The target is NapD from Corallincola, a chaperone whose family helps the periplasmic nitrate reductase mature. The site is mostly a face of β-strands and the loops beside them, and the binder is a 126-residue nanobody. All structures and binding effects described here are predicted by computer, and none has been measured in a lab.

Target sequence: MSEPDIVHISSLVVHFKPEFLTPISAALTNIHGLEIQGHNDTGKMVVTLETATEHPVLDAIRDINELPGVLNTSLVFHQIDDASAQEESLPVTVNVGEEAL

Starting nanobody: DVQLVESGGGLVQAGGSLRLSCAASGFTFSEFRMYWGRQAPGKGREWVSGISGDGSRIAYASSVKGRFTISRDNAKNTLYLQMNNLKPEDTALYYCVKFQVVWDSDGDIVSIFWYWGQGTQVTVSS

Residues are numbered sequentially along each chain, not by an antibody scheme. The target's strands present nonpolar residues such as Ile9 and Val46 alongside polar ones such as Glu35, Gln37 and Glu50. Each mutant carries one replacement in the nanobody and is compared with the reference, the best design so far, which is initially the starting sequence.

S111N replaces a CDR3 serine that has no lasting contact with the target. The predicted effect is neutral. Asn111 hydrogen-bonds to the backbone of target Glu88, binder Phe113 settles against the same residue, and binder Arg45 bonds to the backbone of target Asp81. These contacts lie toward the target's C-terminal tail, which may be too mobile to reward them.

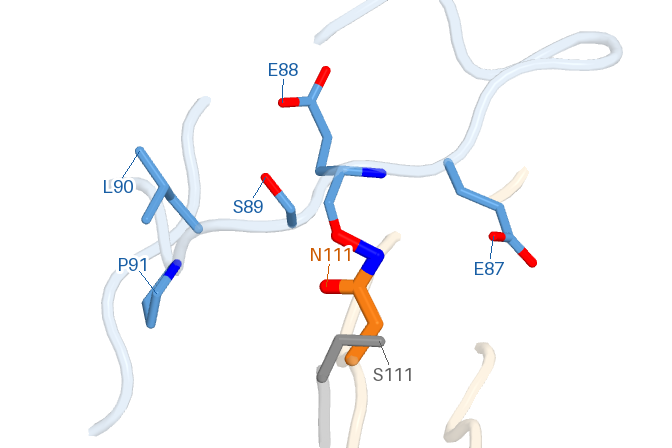
S111N, with the old side chain in gray, the new one in orange, and target residues Glu87 to Pro91 in blue. In every panel, a dashed line is a polar contact in that particular model; the text goes by what most predictions agree on, which may be fewer bonds.

S111Y puts an aromatic ring at the same unengaged position. This mutant ties with the reference by the score. Tyr111 rests on target Pro91, so a nonpolar contact with the tail seems to count for as little as a polar one.

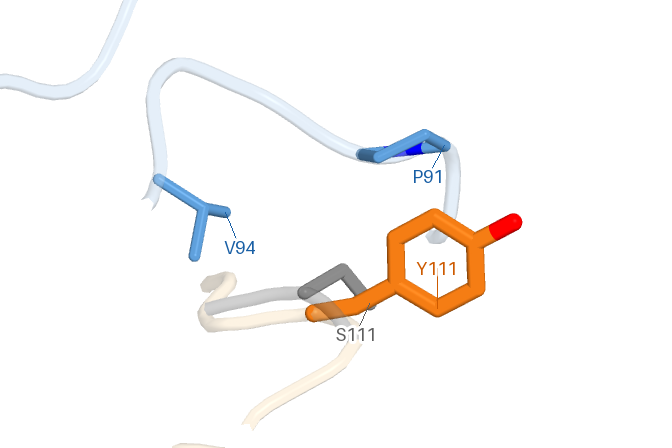
S111Y with target Pro91 and Val94.

Y115F removes the hydroxyl from a CDR3 tyrosine that only grazes target Gln86. Predicted binding is essentially unchanged. Phe115 makes no persistent contact, which suggests that the hydroxyl contributes little.

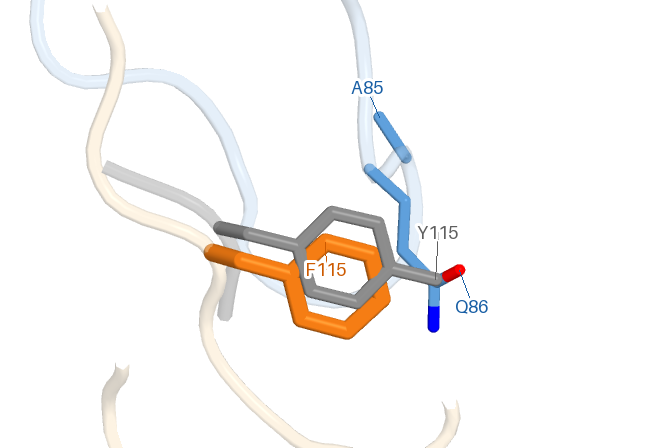
Y115F with target Ala85 and Gln86.

F99G strips away a CDR3 ring that lies against target Ser11, Gln37, Val46 and Thr48. The mutant is predicted to bind more weakly. Gly99 holds no steady contact and the nanobody shifts, although binder Arg57 now packs against target Glu35. Losing the ring probably leaves a hollow over the strands.

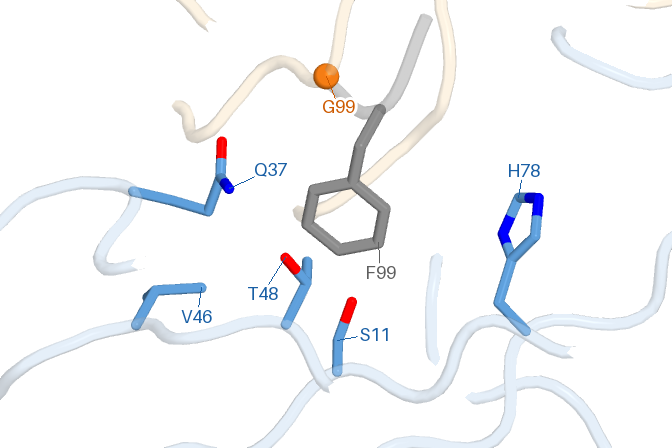
F99G with target Ser11, Gln37, Val46 and Thr48.

Y35H changes a CDR1 tyrosine that packs against target Ile9 and Glu50 and hydrogen-bonds to the latter. The predicted effect is strongly negative. No reliable binding arrangement emerges, so the new contacts cannot be read. Histidine is shorter and more polar, and likely cannot both cover the isoleucine and reach the carboxylate.

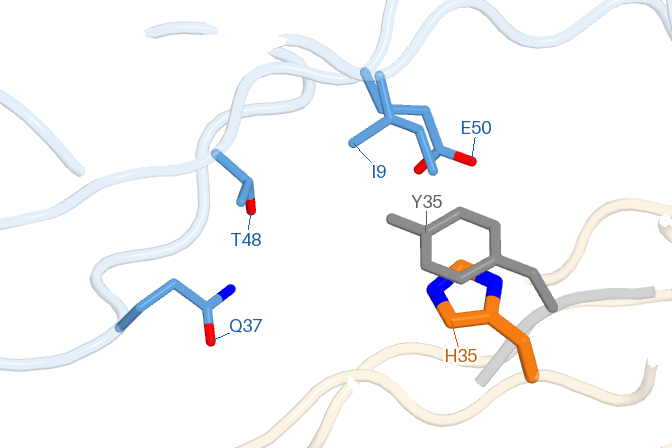
Y35H with target Ile9, Gln37, Thr48 and Glu50.

G107V adds a branched side chain to a CDR3 glycine whose backbone hydrogen-bonds to target Asn40. By the score, it is far inferior to the reference. The model cannot place this nanobody with confidence. Glycine allows backbone angles that other residues resist, and the loop may need that freedom to meet Asn40.

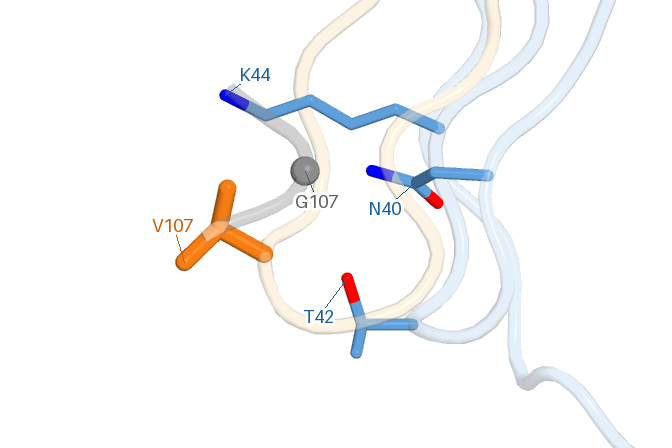
G107V overlaid on the reference pose, with target Asn40, Thr42 and Lys44.

G50A adds a methyl group in CDR2, where the glycine just brushes target Ile6. This mutant is predicted to bind more tightly, and it becomes the reference. Ala50 itself touches target Ile6 and Glu50 only lightly, but the pose moves: binder Tyr35 gains a hydrogen bond to target Gln37, while binder Ile109 leaves target Val46. The benefit may come from this reseating more than from the methyl's own contacts.

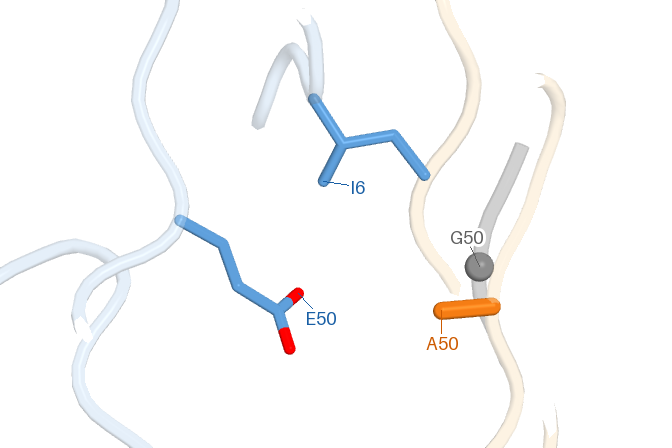
G50A with target Ile6 and Glu50.

G107F, made with Ala50 now in place, returns to the glycine whose backbone bonds to target Asn40. Predicted binding is much weaker. As with valine, no dependable pose is found. Since a branched residue and an aromatic one fare alike, the loop probably lacks either the room or the backbone geometry for a sizable side chain.

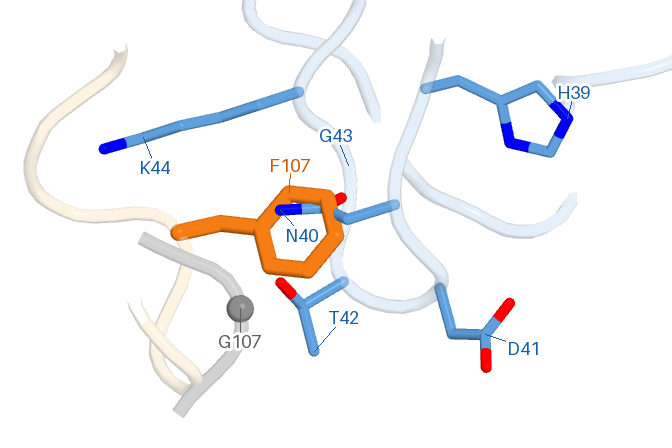
G107F overlaid on the reference pose, with target residues His39 to Lys44.

R33W replaces the CDR1 arginine that lies against target Glu35 and forms salt bridges with it and target Glu50. The predicted effect is large and negative. Trp33 still packs on Glu35, but the charge pairing is gone and the pose shifts. Binder Tyr35 trades Glu50 for Glu35, and binder Arg57 loses its own salt bridge to Glu35. The arginine appears to organize its neighbors as well as matching the acidic patch.

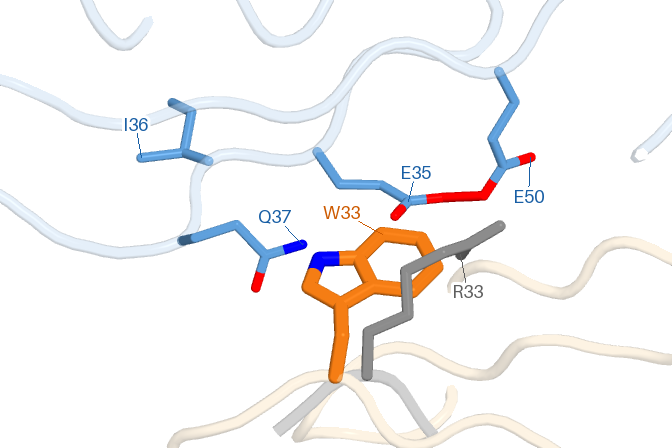
R33W with target Glu35, Gln37 and Glu50.

F113L shrinks a CDR3 side chain that, in this reference, leans on target Gln86 and Glu87. The score hardly separates the two designs. Leu113 only skims target Val92, and binder Arg57 picks up packing against target Glu35. Again, contacts with the tail seem dispensable.

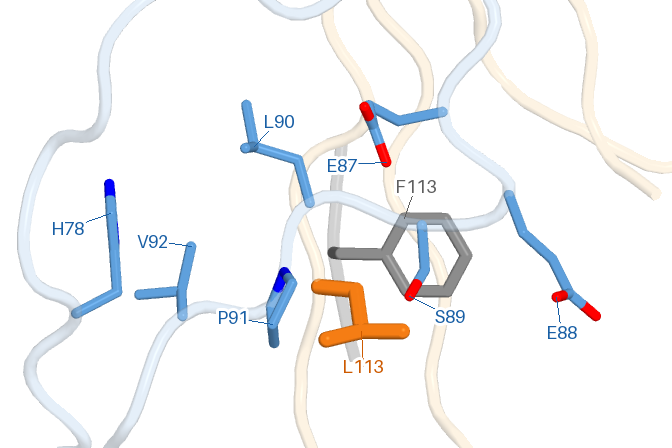
F113L with target His78 and residues Glu87 to Val92.

F99T substitutes a small, polar, branched residue for the ring covering target Ser11, Gln37, Val46 and Thr48. The mutant is predicted to bind far more weakly. It has no trustworthy pose. Threonine is probably too short to fill the space, though the contacts do not explain why its penalty is larger than glycine's was.

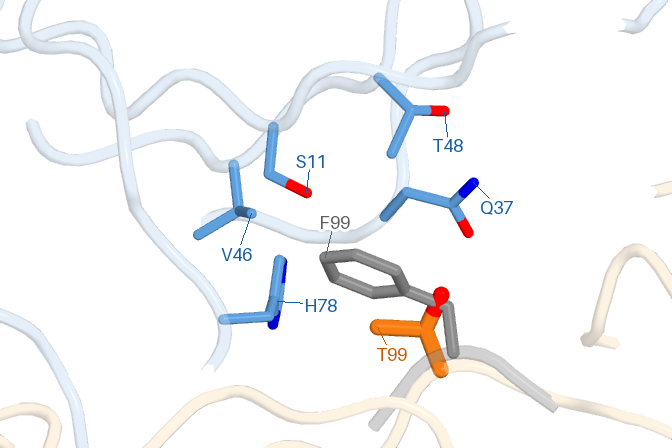
F99T overlaid on the reference pose, with target Ser11, Gln37, Val46 and Thr48.

I112P alters a CDR3 isoleucine that packs against target Val46, Val76 and His78 and makes a backbone hydrogen bond to His78. It proves markedly inferior by the score. Pro112 keeps only a faint touch on Val76. As the nanobody shifts, binder Ile109 regains target Val46, but binder Ser62 loses a backbone hydrogen bond to target Asp5. Proline likely covers the valines poorly, and its rigid backbone, which lacks an amide hydrogen, may add to the cost.

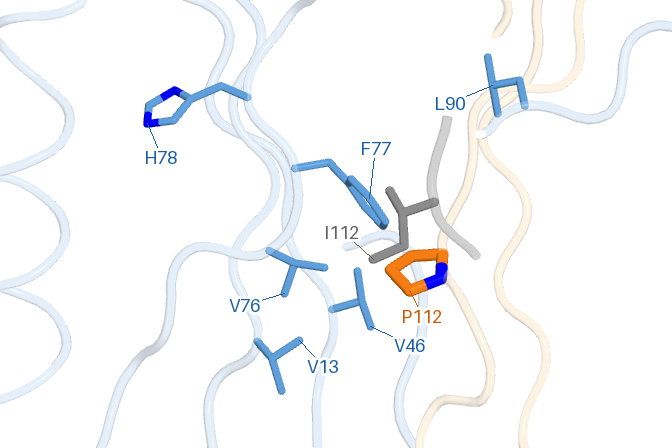
I112P with target Val46, Val76 and His78.

Y35K offers a positive charge in place of the tyrosine, which now packs against target Ile9 and Glu50 and hydrogen-bonds to target Gln37 and Glu50. The predicted effect is sharply negative. The model finds no convincing placement. Lysine could in principle pair with the glutamate, but a flexible charged chain is probably a poor substitute for a ring next to Ile9.

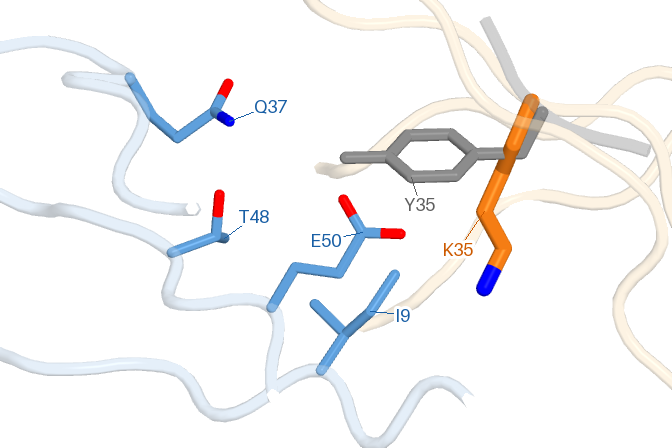
Y35K with target Ile9, Gln37, Thr48 and Glu50.

F99M exchanges the ring over target Ser11, Gln37, Val46 and Thr48 for a flexible, nonpolar chain. The mutant is superior by the score and takes over as the reference, carrying Ala50 with it. Met99 packs only against Gln37 and Thr48, the pose adjusts, and binder Arg57 gains packing against target Glu35. That Arg57 contact also appeared with F99G and F113L, so it is unlikely to be the whole explanation. Methionine may supply the bulk that glycine and threonine lack while fitting more easily than a rigid ring.

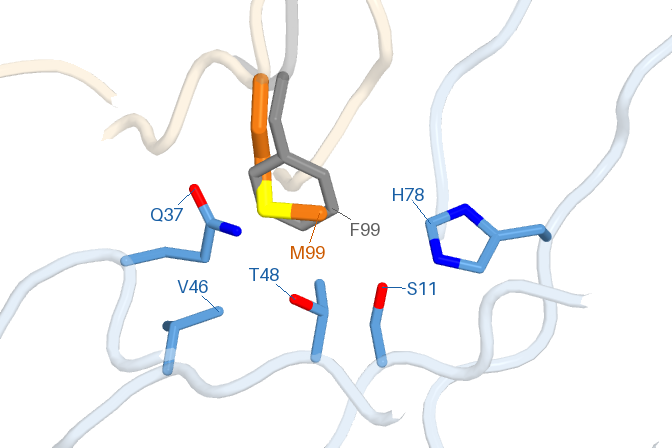
F99M with target Ser11, Gln37, Val46 and Thr48.

A59W, built on the G50A/F99M reference, greatly enlarges a CDR2 alanine that sits against target Pro4. Much weaker binding is predicted. No pose can be assigned with confidence. The target's N-terminal segment runs close to the nanobody here, and there is probably no room for an indole ring.

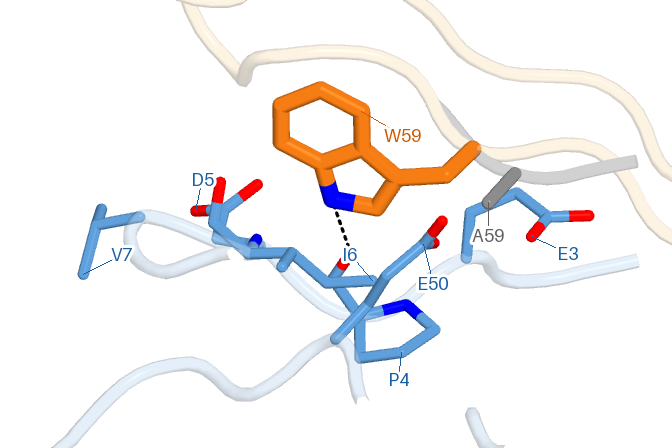
A59W with target residues Glu3 to Val7 and Glu50.

Y35R tries arginine at the tyrosine that contacts target Ile9, Gln37 and Glu50. This mutant falls far below the reference by the score. Its placement is again uncertain. Together with histidine and lysine, the result suggests that polar or charged groups cannot replace tyrosine's combination of a broad ring and a well-placed hydroxyl.

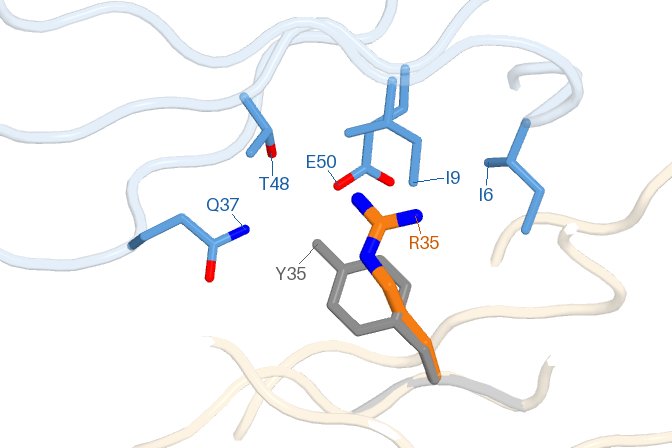
Y35R overlaid on the reference pose, with target Ile9, Gln37, Thr48 and Glu50.

R33H puts a shorter, mostly neutral residue in place of the arginine paired with target Glu35 and Glu50. The mutant is expected to bind much more weakly. His33 packs against target Glu35 and Gln37 and hydrogen-bonds to the backbone of target Ile36, but it forms no salt bridge, and binder Tyr35 loses its hold on Glu50. Tryptophan caused the same losses, which points to a need for a long, positively charged side chain.

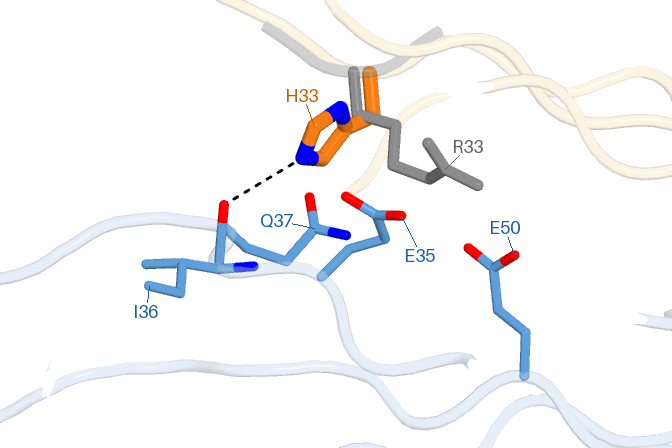
R33H with target Glu35, Ile36, Gln37 and Glu50.

I112R introduces a charge where the isoleucine rests on target Val46 and Val76. The predicted effect is heavily negative. Arg112 makes contact widely, hydrogen-bonding to target Ser11 and packing against it and target Val46, Val76 and Phe77. The pose shifts, with binder Lys65 gaining a salt bridge to target Asp5 while binder Ser62 loses its backbone bond there. Burying a charge on a largely nonpolar patch probably costs more than the added contacts return.

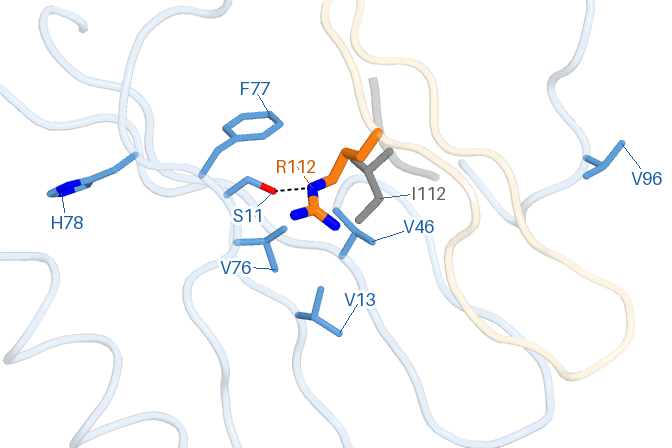
I112R with target Ser11, Val46, Val76 and Phe77.

The best design overall is G50A/F99M. It is far superior to the starting nanobody by the score, although its modelled interface is only moderately certain.

Final nanobody: DVQLVESGGGLVQAGGSLRLSCAASGFTFSEFRMYWGRQAPGKGREWVSAISGDGSRIAYASSVKGRFTISRDNAKNTLYLQMNNLKPEDTALYYCVKMQVVWDSDGDIVSIFWYWGQGTQVTVSS

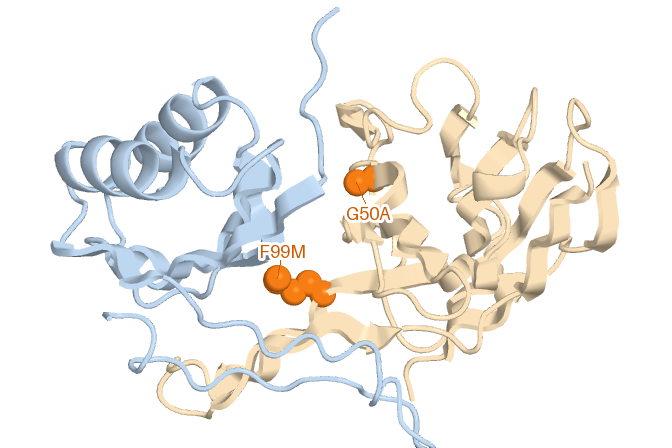
The whole final complex, with the target in pale blue, the nanobody in pale orange, and the side chains of Ala50 and Met99 as orange spheres.

The predictions favor a binder that matches both the acidic and the nonpolar parts of this strand face. In CDR1, that means arginine at position 33 for target Glu35 and Glu50, and tyrosine at 35 to cover target Ile9 while bonding to Gln37 and Glu50. In CDR2, alanine is preferred to glycine at 50, and to tryptophan at 59 beside target Pro4. In CDR3, position 99 needs a sizable nonpolar side chain over target Gln37 and Thr48, with methionine the best of those tried. Position 107 favors glycine beside target Asn40, and 112 favors a nonpolar residue like isoleucine on target Val46 and Val76. Binder Trp47, Trp103 and Trp114 also pack against the target, and binder Arg57 and Asp108 form salt bridges with target Glu35 and Lys44, but none of these was varied.

The predictions argue against removing the charge at 33 or the tyrosine at 35, shortening 99, adding bulk at 59 or 107, and placing proline or arginine at 112. The replacements tried at 111, 113 and 115, which face the target's tail, make little predicted difference, so the modelled interface appears to depend far more on the fit to the strands and their adjoining loops.